Fitting an antibody to YdeE, swap by swap

A phenylalanine on one helix of YdeE sits among side chains from both chains of our starting antibody. YdeE, the target here, is a predicted AraC-type transcriptional regulator from Bacteroidota, and this sequence may be just one domain of it. The binder is an Fv, a pair of antibody variable domains. Every structure and every effect on binding below comes from computer modelling, with nothing measured.

Target: METFTLLGPVIRTTNQNGQAAHDIPALWQRFFAENLAAAIPGRVDNAIYCLYTDYETDHTGPYTTLLGCRVEAGTQAPAGMETRTVPAGQYHEIVAKGNLDSGIIYDAWVTIWQSDLPRAFTADFEVYGERAADPADAEVSIFVAVR

Starting antibody: VH: QVQLQESGPGLVKPSETLSLTCTVSGGSIRGLFYYWGWIRQPPGKGLEWIGSIYQGENTNYNPSLKSRVTISVDTSKNQFSLKMNSMTAADTAVYYCAREQIDLRLLKHGRVSMYIDYWGQGTLVTVSS VL: QSALTQPPSVSGAPGQRVAISCTGSSANIGGGIVVHWYQQLPRTAPKLLIYGNSNRPSGVPDRFSGSQSGTSASLVITGLQPEDEADYFCQSIENNNLRLVFGTGTKVTVL

Backbone model:
Amino acid sequence: METFTLLGPVIRTTNQNGQAAHDIPALWQRFFAENLAAAIPGRVDNAIYCLYTDYETDHTGPYTTLLGCRVEAGTQAPAGMETRTVPAGQYHEIVAKGNLDSGIIYDAWVTIWQSDLPRAFTADFEVYGERAADPADAEVSIFVAVR
Amino acid sequence: QVQLQESGPGLVKPSETLSLTCTVSGGSIRGLFYYWGWIRQPPGKGLEWIGSIYQGENTNYNPSLKSRVTISVDTSKNQFSLKMNSMTAADTAVYYCAREQIDLRLLKHGRVSMYIDYWGQGTLVTVSS
Amino acid sequence: QSALTQPPSVSGAPGQRVAISCTGSSANIGGGIVVHWYQQLPRTAPKLLIYGNSNRPSGVPDRFSGSQSGTSASLVITGLQPEDEADYFCQSIENNNLRLVFGTGTKVTVL
């Protein structure tokens, strides 16, 4: 997978003590309520990306979440937003299929956490594209960086 | 087949607080692209949005009602609730709970859309002495 | 007090075409803000009829159609049936927030 740039609001969170279970939904709520997708310049596709990166250690430590869009390299982030470069490398794709209301994304992450995947902990991301449009019968790709 | 069912008292005295609960079945209240809302309809009149909640804490209220309204979520019971203080006769209405869908097709194009895909059956609340 | 304006009533004979307007402003229709429609049969809860200006959920007959132009939207019923006698409400959101805005409602009477 080649390098690409994501742009959007960011938070710093952790999976410990349920912190991410509050922080990540709050980021999505801001994204909806402020129509932040429309504020992202230089978009190169019509997907929403949820990026997990800047890991201090692994999934048990602090990390950054960016919720945003893929943009042209060199795009300047508006106030309140940041860019991250998703590095080139090998990624394992997991396709979560089904009813988004049934927790298919979380279940996919539980599977990843329990797996033997040789995770790099560089950048991992969820792609909400055309096939995620019907939440009752959605497909969301999850890309996990591997060594 | 998500189903929503309102429960609570049908009669409230003036100045008292209305408390309603909506029980959600056939789906999770934790859905990423869903808000959970309350709408009311005075007899023979139109629909008025009261407010909505996202995943337990993030609320958005009708400004004309905001000072009197609290919406909350109990995720362990898959329920959300409405409290409305200082009830008057003008608050007599059928109260509906609703699931509000973010339209992901439009969101990915930088457009904002939210609609109600499931309504509760409604419960009549009468404010009378 | 932001509400979308609809005619209070329209009527038609079985088989006829009726149209219901929904008029707003740049703050709540157009410019990326779309309109949804609900049907409320007598003594029942409203039900989603049209979403995203023109999409029909499964089970909604194709005689119901929706459109949006400028700051207005329209619901059209062709081949009017007795069971279409109901109240119809349009709905959008206010710009830059997720506050739902309903239309004033239209009673459709089948003669």
């Amino acid at each position: 997978m080649e390098t690409f740039t994501l742009l959007g609001p960011v938070i710093r969170t952790t999976n410990q003590n349920g912190q991410a279970a509050h922080d990540i939904p709050a980021l999505w709520q801001r994204f909806f309520a402020e129509n932040l997708a429309a504020a992202i310049p230089g978009r190169v596709d019509n997907a929403i990306y949820c990026l997990y990166t800047d890991y201090e250690t692994d999934h048990t430590g602090p990390y950054t979440t960016l919720l945003g869009c893929r943009v042209e390299a060199g795009t300047q982030a508006p106030a309140g937003m940041e860019t991250r470069t998703v590095p080139a490398g090998q990624y394992h794709e997991i396709v979560a299929k089904g009813n988004l209301d049934s927790g298919i994304i979380y279940d996919a992450w539980v599977t990843i956490w329990q797996s033997d995947l040789p995770r790099a902990f560089t950048a991992d991301f969820e792609v909400y594209g055309e096939r995620a449009a019907d939440p009752a019968d959605a497909e969301v790709s999850i890309f996990v960086a591997v060594r | 087949q998500v189903q929503l069912q309102e429960s609570g008292p049908g009669l409230v005295k003036p100045s008292e607080t209305l408390s309603l609960t909506c029980t959600v079945s056939g789906g999770s209240i934790r859905g990423l692209f869903y808000y959970w809302g309350w709408i009311r309809q005075p007899p023979g009149k139109g629909l008025e949005w009261i407010g909505s909640i996202y995943q337990g804490e993030n609320t958005n209220y009708n400004p004309s009602l905001k000072s009197r309204v609290t919406i909350s979520v109990d995720t362990s019971k898959n329920q959300f609730s409405l409290k409305m203080n200082s009830m008057t006769a003008a608050d007599t209405a059928v109260y509906y709970c609703a699931r509000e869908q973010i339209d992901l097709r439009l969101l990915k194009h930088g457009r904002v859309s939210m609609y109600i895909d499931y309504w509760g059956q409604g419960t009549l609340v009468t404010v009378s002495s | 007090q932001s509400a979308l304006t609809q005619p209070p009533s329209v009527s038609g004979a079985p088989g006829q075409r009726v149209a219901i307007s929904c008029t707003g402003s740049s703050a709540n229709i157009g410019g990326g803000i779309v309109v949804h429609w609900y049907q409320q049969l007598p003594r029942t809860a409203p039900k989603l009829l049209i979403y995203g200006n023109s999409n029909r959920p499964s089970g909604v007959p194709d005689r119901f159609s929706g459109s949006q132009s400028g700051t207005s939207a329209s619901l059209v019923i062709t081949g009017l049936q007795p069971e279409d006698e109901a109240d119809y409400f349009c709905q959008s959101i206010e710009n830059n927030n997720l506050r739902l805005v309903f239309g004033t409602g239209t009673k459709v009477t089948v003669l």

Numbering runs sequentially along each chain, without a standard antibody scheme. Antibody residues are marked heavy-chain or light-chain, and all others belong to the target. That phenylalanine is F32, with P25, W28 and Q29 nearby. Each design is built on and compared with the template, the best version so far.

If we introduce heavy-chain Y35W and V112A with light-chain N97S, should we expect improvement? No, expect no meaningful change. In CDR-H1, tryptophan gives up the tyrosine's hydrogen bond to Q29 and only grazes F32 and A33. The other positions make little or no contact before or after. That hydrogen bond seems dispensable here, and the template stays.

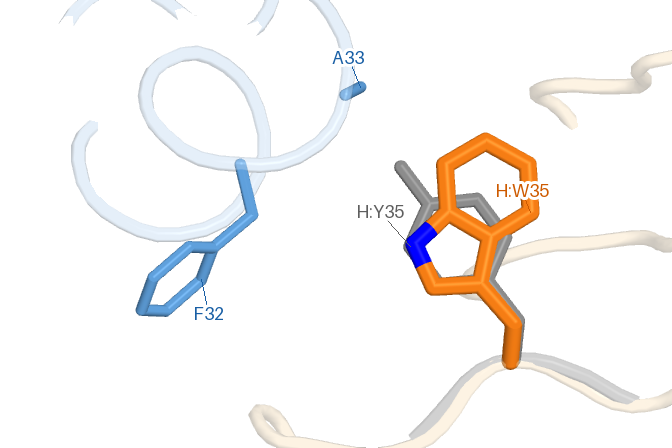
Heavy-chain Y35W near F32 and A33, with the old side chain gray, the new one orange and target residues blue. The close-ups each come from a single predicted structure, whose polar contacts are dashed; the discussion ignores those that don't recur across predictions.

Would the antibody bind better or worse after heavy-chain G27D and I102H? Far worse, by prediction. The aspartate only brushes N99, much as glycine brushed D101. In CDR-H3, histidine still rests on F32, but may be too polar a replacement for isoleucine there. Heavy-chain F33 also loses Y128, and either swap could be responsible.

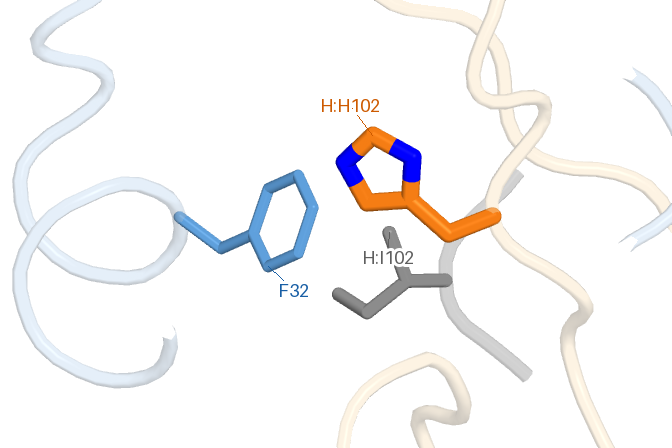
Heavy-chain I102H beside target F32.

Are heavy-chain F33M and light-chain N97Q likely to make the antibody stickier? No, it is predicted to be much less sticky. The CDR-H1 phenylalanine nestles among W28, F32, L100 and Y128. Methionine keeps the first two and reaches P135, but loses L100 and Y128. The light-chain position has no lasting contact either way, so the likelier cause is removing a rigid ring from an aromatic pocket.

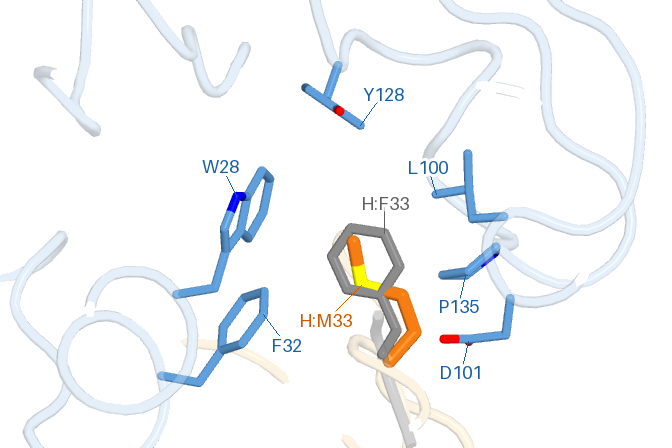
Heavy-chain F33M among target W28, F32, L100, Y128 and P135.

How is predicted binding affected by heavy-chain L32I, N58I and I102V? Positively. Heavy-chain I32 adds P25 to the leucine's contact with W28, while heavy-chain I58 and V102 keep their predecessors' partners, Q29 and F32. Elsewhere, heavy-chain E57 gains a hydrogen bond to H22 and heavy-chain L107 reaches F31. Compact, branched side chains may suit this helical surface, though no single swap can take the credit. All three enter the template.

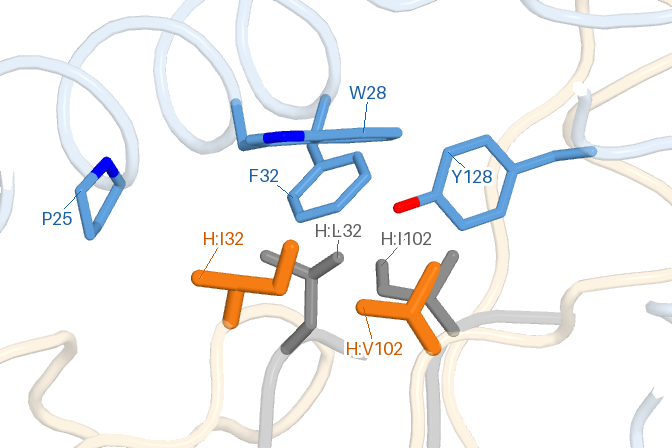
Heavy-chain L32I and I102V with target P25, W28, F32 and Y128.

Should we expect heavy-chain Y54I to improve the antibody? No, expect a steep decline. This CDR-H2 tyrosine lies across P25, Q29 and F32 and hydrogen-bonds to the backbone of P25. Isoleucine retains only Q29, and the antibody shifts on the target. The ring and its hydroxyl probably help hold the pose, which a shorter greasy side chain cannot do.

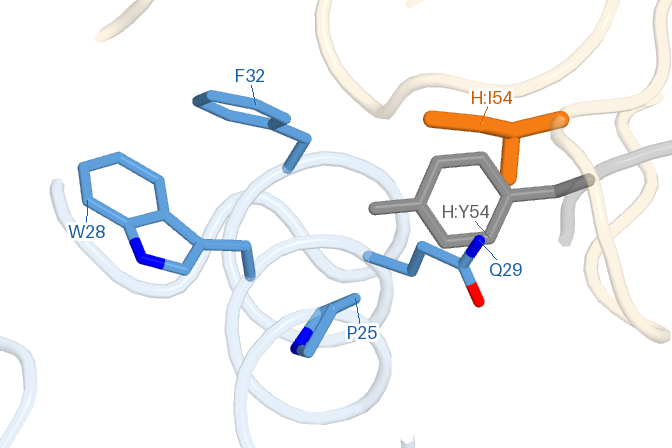
Heavy-chain Y54I beside target P25, W28, Q29 and F32.

Would binding be better or worse after heavy-chain R99S and L104F? Worse, the modelling suggests. In CDR-H3, serine loses the arginine's salt bridge to D101 and finds no replacement. Phenylalanine keeps the leucine's contact with A133 and trades P135 for I48, Y128 and A132. The lost charge pair is a plausible cause, but the larger ring is never tested alone.

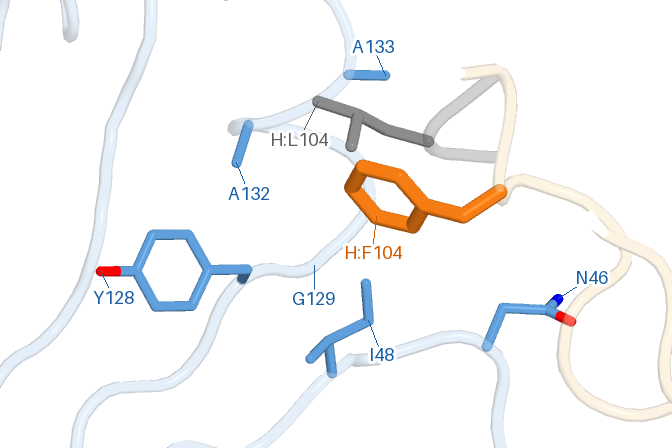
Heavy-chain L104F near target I48, Y128, A132 and A133.

Are heavy-chain Y35V, E57Q and I58N likely to make it stickier? No, far less sticky is the prediction. Valine loses the tyrosine's packing against Q29 and F32, glutamine drops the glutamate's hydrogen bond to H22, and the restored asparagine meets A33 instead of Q29. The salt bridge to D101 also disappears. With so much contact gone, the blame cannot be assigned to one swap.

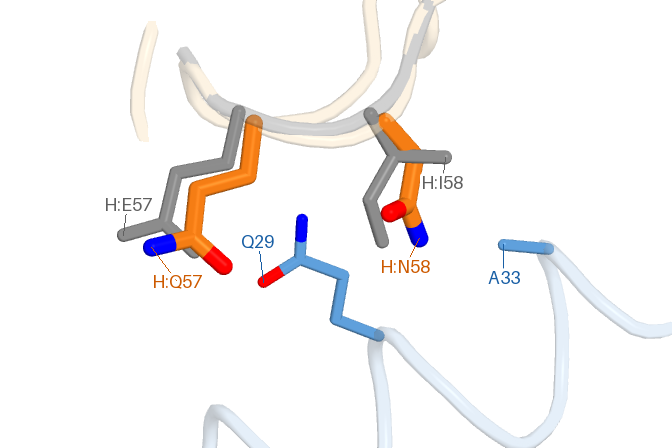
Heavy-chain I58N and E57Q with target Q29 and A33.

What does heavy-chain V112Y do to predicted binding? It weakens it sharply. Tyrosine keeps this CDR-H3 valine's contacts with F32 and N35, adds A37 and hydrogen-bonds to the backbone of F32. However, heavy-chain Y54 and L107 both lose F32, and the latter loses F31 too. The bulky ring seems to make its contacts at its neighbors' expense.

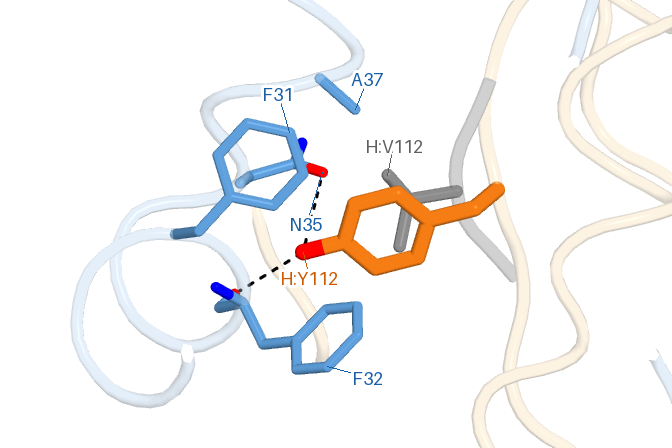
Heavy-chain V112Y beside target F31, F32, N35 and A37.

If we introduce heavy-chain Y34F and Y54R, should we expect improvement? No, expect a decline. Without the hydroxyl, heavy-chain F34 hydrogen-bonds to D101 through its backbone, and it also touches P135 and A136. Arginine hydrogen-bonds to Q29 but abandons P25 and F32, and the pose moves. This echoes heavy-chain Y54I and again suggests that tyrosine matters there, although both swaps may contribute.

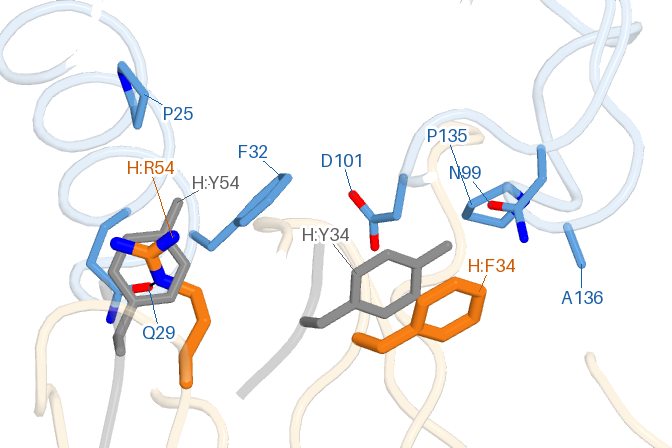
Heavy-chain Y34F and Y54R with target P25, Q29, F32, D101 and P135.

Would the antibody bind better or worse with heavy-chain Y35E? Worse, according to the prediction. The tyrosine's packing on Q29 and F32 gives way to no stable contact, and the antibody shifts. Designs with glutamate or valine here decline while the one with tryptophan holds level, which suggests a preference for an aromatic ring.

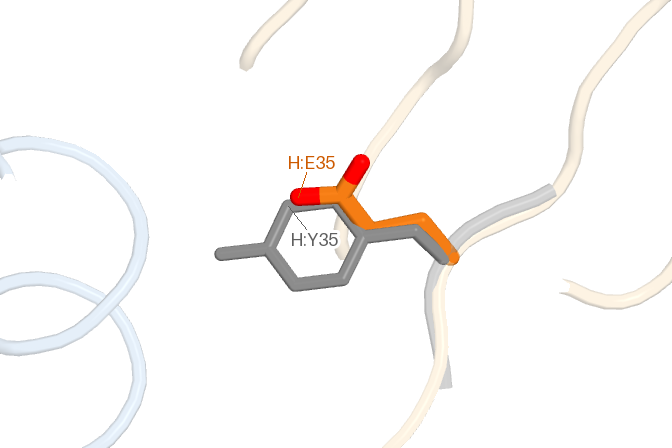
Heavy-chain Y35E, with no target residue close enough to draw.

Are heavy-chain Q101R and R105L likely to make it stickier? No, predicted binding is about the same. Both CDR-H3 positions keep their partners, P135 and A133 respectively, and the leucine adds E130. Other contacts are traded around F31 and F32. This edge of the site seems tolerant, and the template is unchanged.

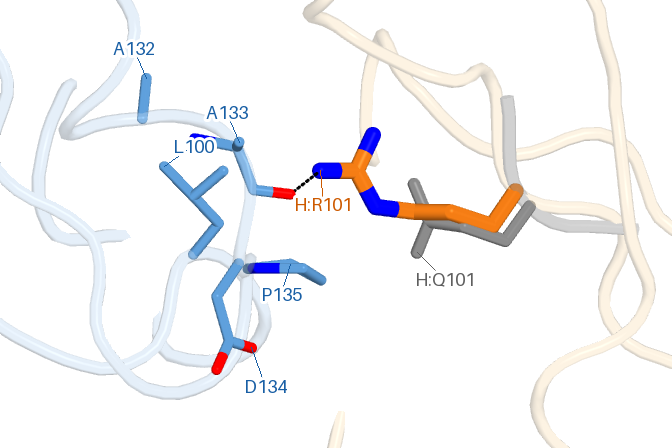
Heavy-chain Q101R near target A133, D134 and P135.

How is predicted binding affected by heavy-chain K108L? Very positively. Leucine preserves this CDR-H3 position's backbone hydrogen bond to R43 and adds packing against G129 and E130. It probably settles against that surface more easily than lysine, whose charge is costly to bury. This swap stands alone, so it earns the credit and joins the template.

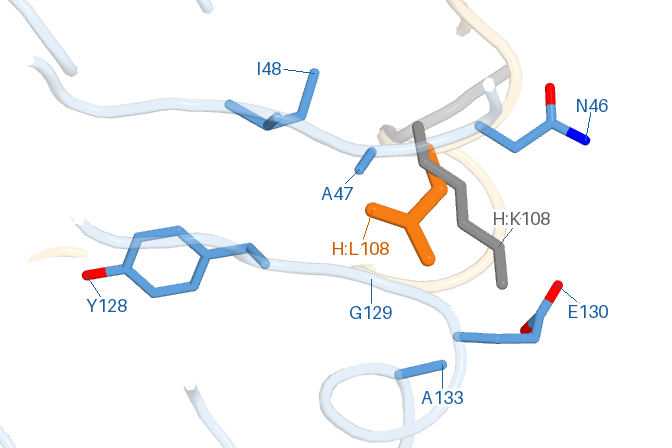
Heavy-chain K108L near target A47, I48, G129 and E130.

Should we expect light-chain L98R to improve matters? No, expect a decline. The CDR-L3 leucine rests on F32 and A33, whereas arginine keeps only A33. A charged side chain is probably a poor match for this nonpolar patch.

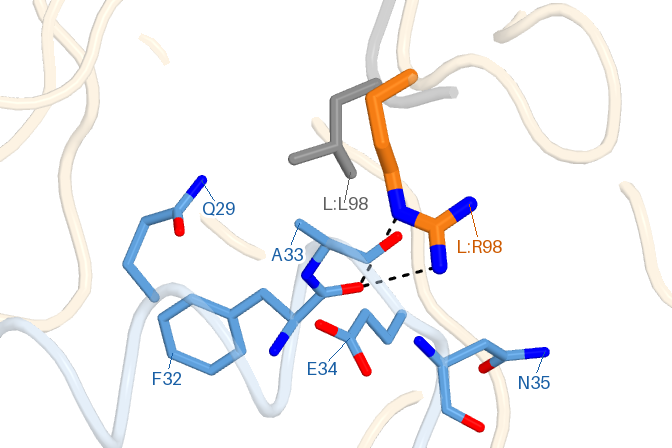
Light-chain L98R beside target F32 and A33.

Would binding be better or worse after heavy-chain R105G? Neither, it is predicted to be similar. In the current template, arginine forms a salt bridge with E130 and leans on A133, while glycine merely skims A133. Like the earlier leucine, this suggests that the arginine contributes little, perhaps because water competes for the charges. The template keeps it.

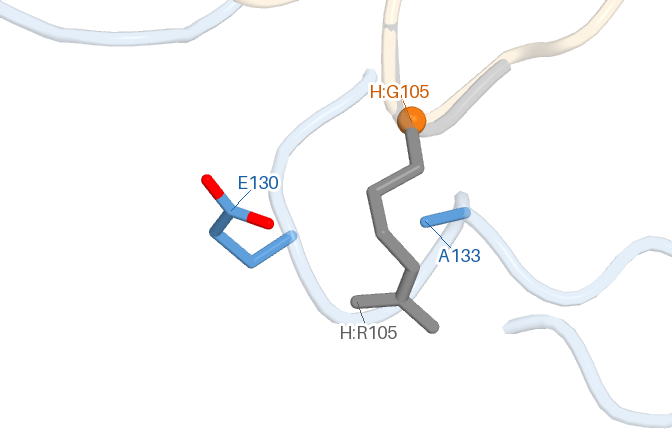
Heavy-chain R105G with target E130 and A133.

Are heavy-chain G56I and light-chain N55R likely to make the antibody stickier? Yes, that is the prediction. In CDR-H2, where glycine makes no lasting contact, isoleucine covers H22, P25 and A26. Heavy-chain Y35 regains its hydrogen bond to Q29, though heavy-chain E57 loses its bond to H22 and light-chain L98 leaves F32. The CDR-L2 position stays clear of the target, so the new packing is the likelier explanation, but the swaps are not separated. Both enter the template.

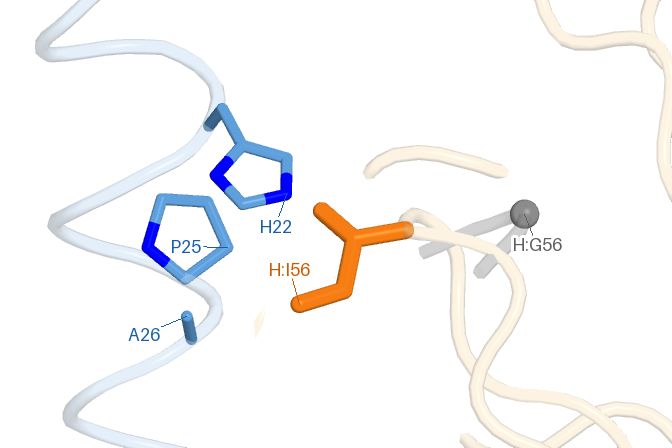
Heavy-chain G56I against target H22, P25 and A26.

That template is the best overall, carrying heavy-chain L32I, G56I, N58I, I102V and K108L plus light-chain N55R. It is predicted to bind far better than the starting antibody, and its interface is modelled with confidence.

Final antibody: VH: QVQLQESGPGLVKPSETLSLTCTVSGGSIRGIFYYWGWIRQPPGKGLEWIGSIYQIEITNYNPSLKSRVTISVDTSKNQFSLKMNSMTAADTAVYYCAREQVDLRLLLHGRVSMYIDYWGQGTLVTVSS VL: QSALTQPPSVSGAPGQRVAISCTGSSANIGGGIVVHWYQQLPRTAPKLLIYGNSRRPSGVPDRFSGSQSGTSASLVITGLQPEDEADYFCQSIENNNLRLVFGTGTKVTVL

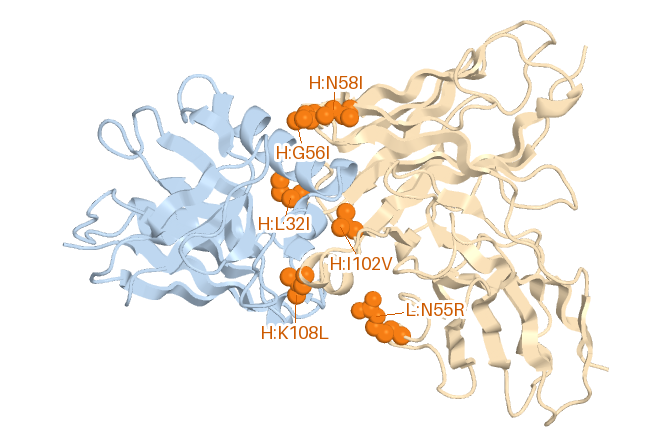
The final complex, with the target pale blue, the antibody pale orange and side chains that differ from the start as orange spheres.

For this target, the predictions favor an aromatic core: heavy-chain F33 among W28, F32, L100 and Y128, heavy-chain Y54 across P25 and Q29, and a ring at heavy-chain 35. Around it they favor modest hydrophobic side chains, most clearly leucine at heavy-chain 108, which finally rests on A47, I48 and G129. Leucine also suits light-chain 98. Isoleucines at heavy-chain 32, 56 and 58 and valine at heavy-chain 102 fit the pattern, though each arrives with other swaps.

Heavy-chain R99's salt bridge to D101 looks worth keeping, while heavy-chain 105 is forgiving. The predictions argue against removing the core rings, putting charges beside F32, or crowding heavy-chain 112 with a large side chain that displaces its neighbors' contacts.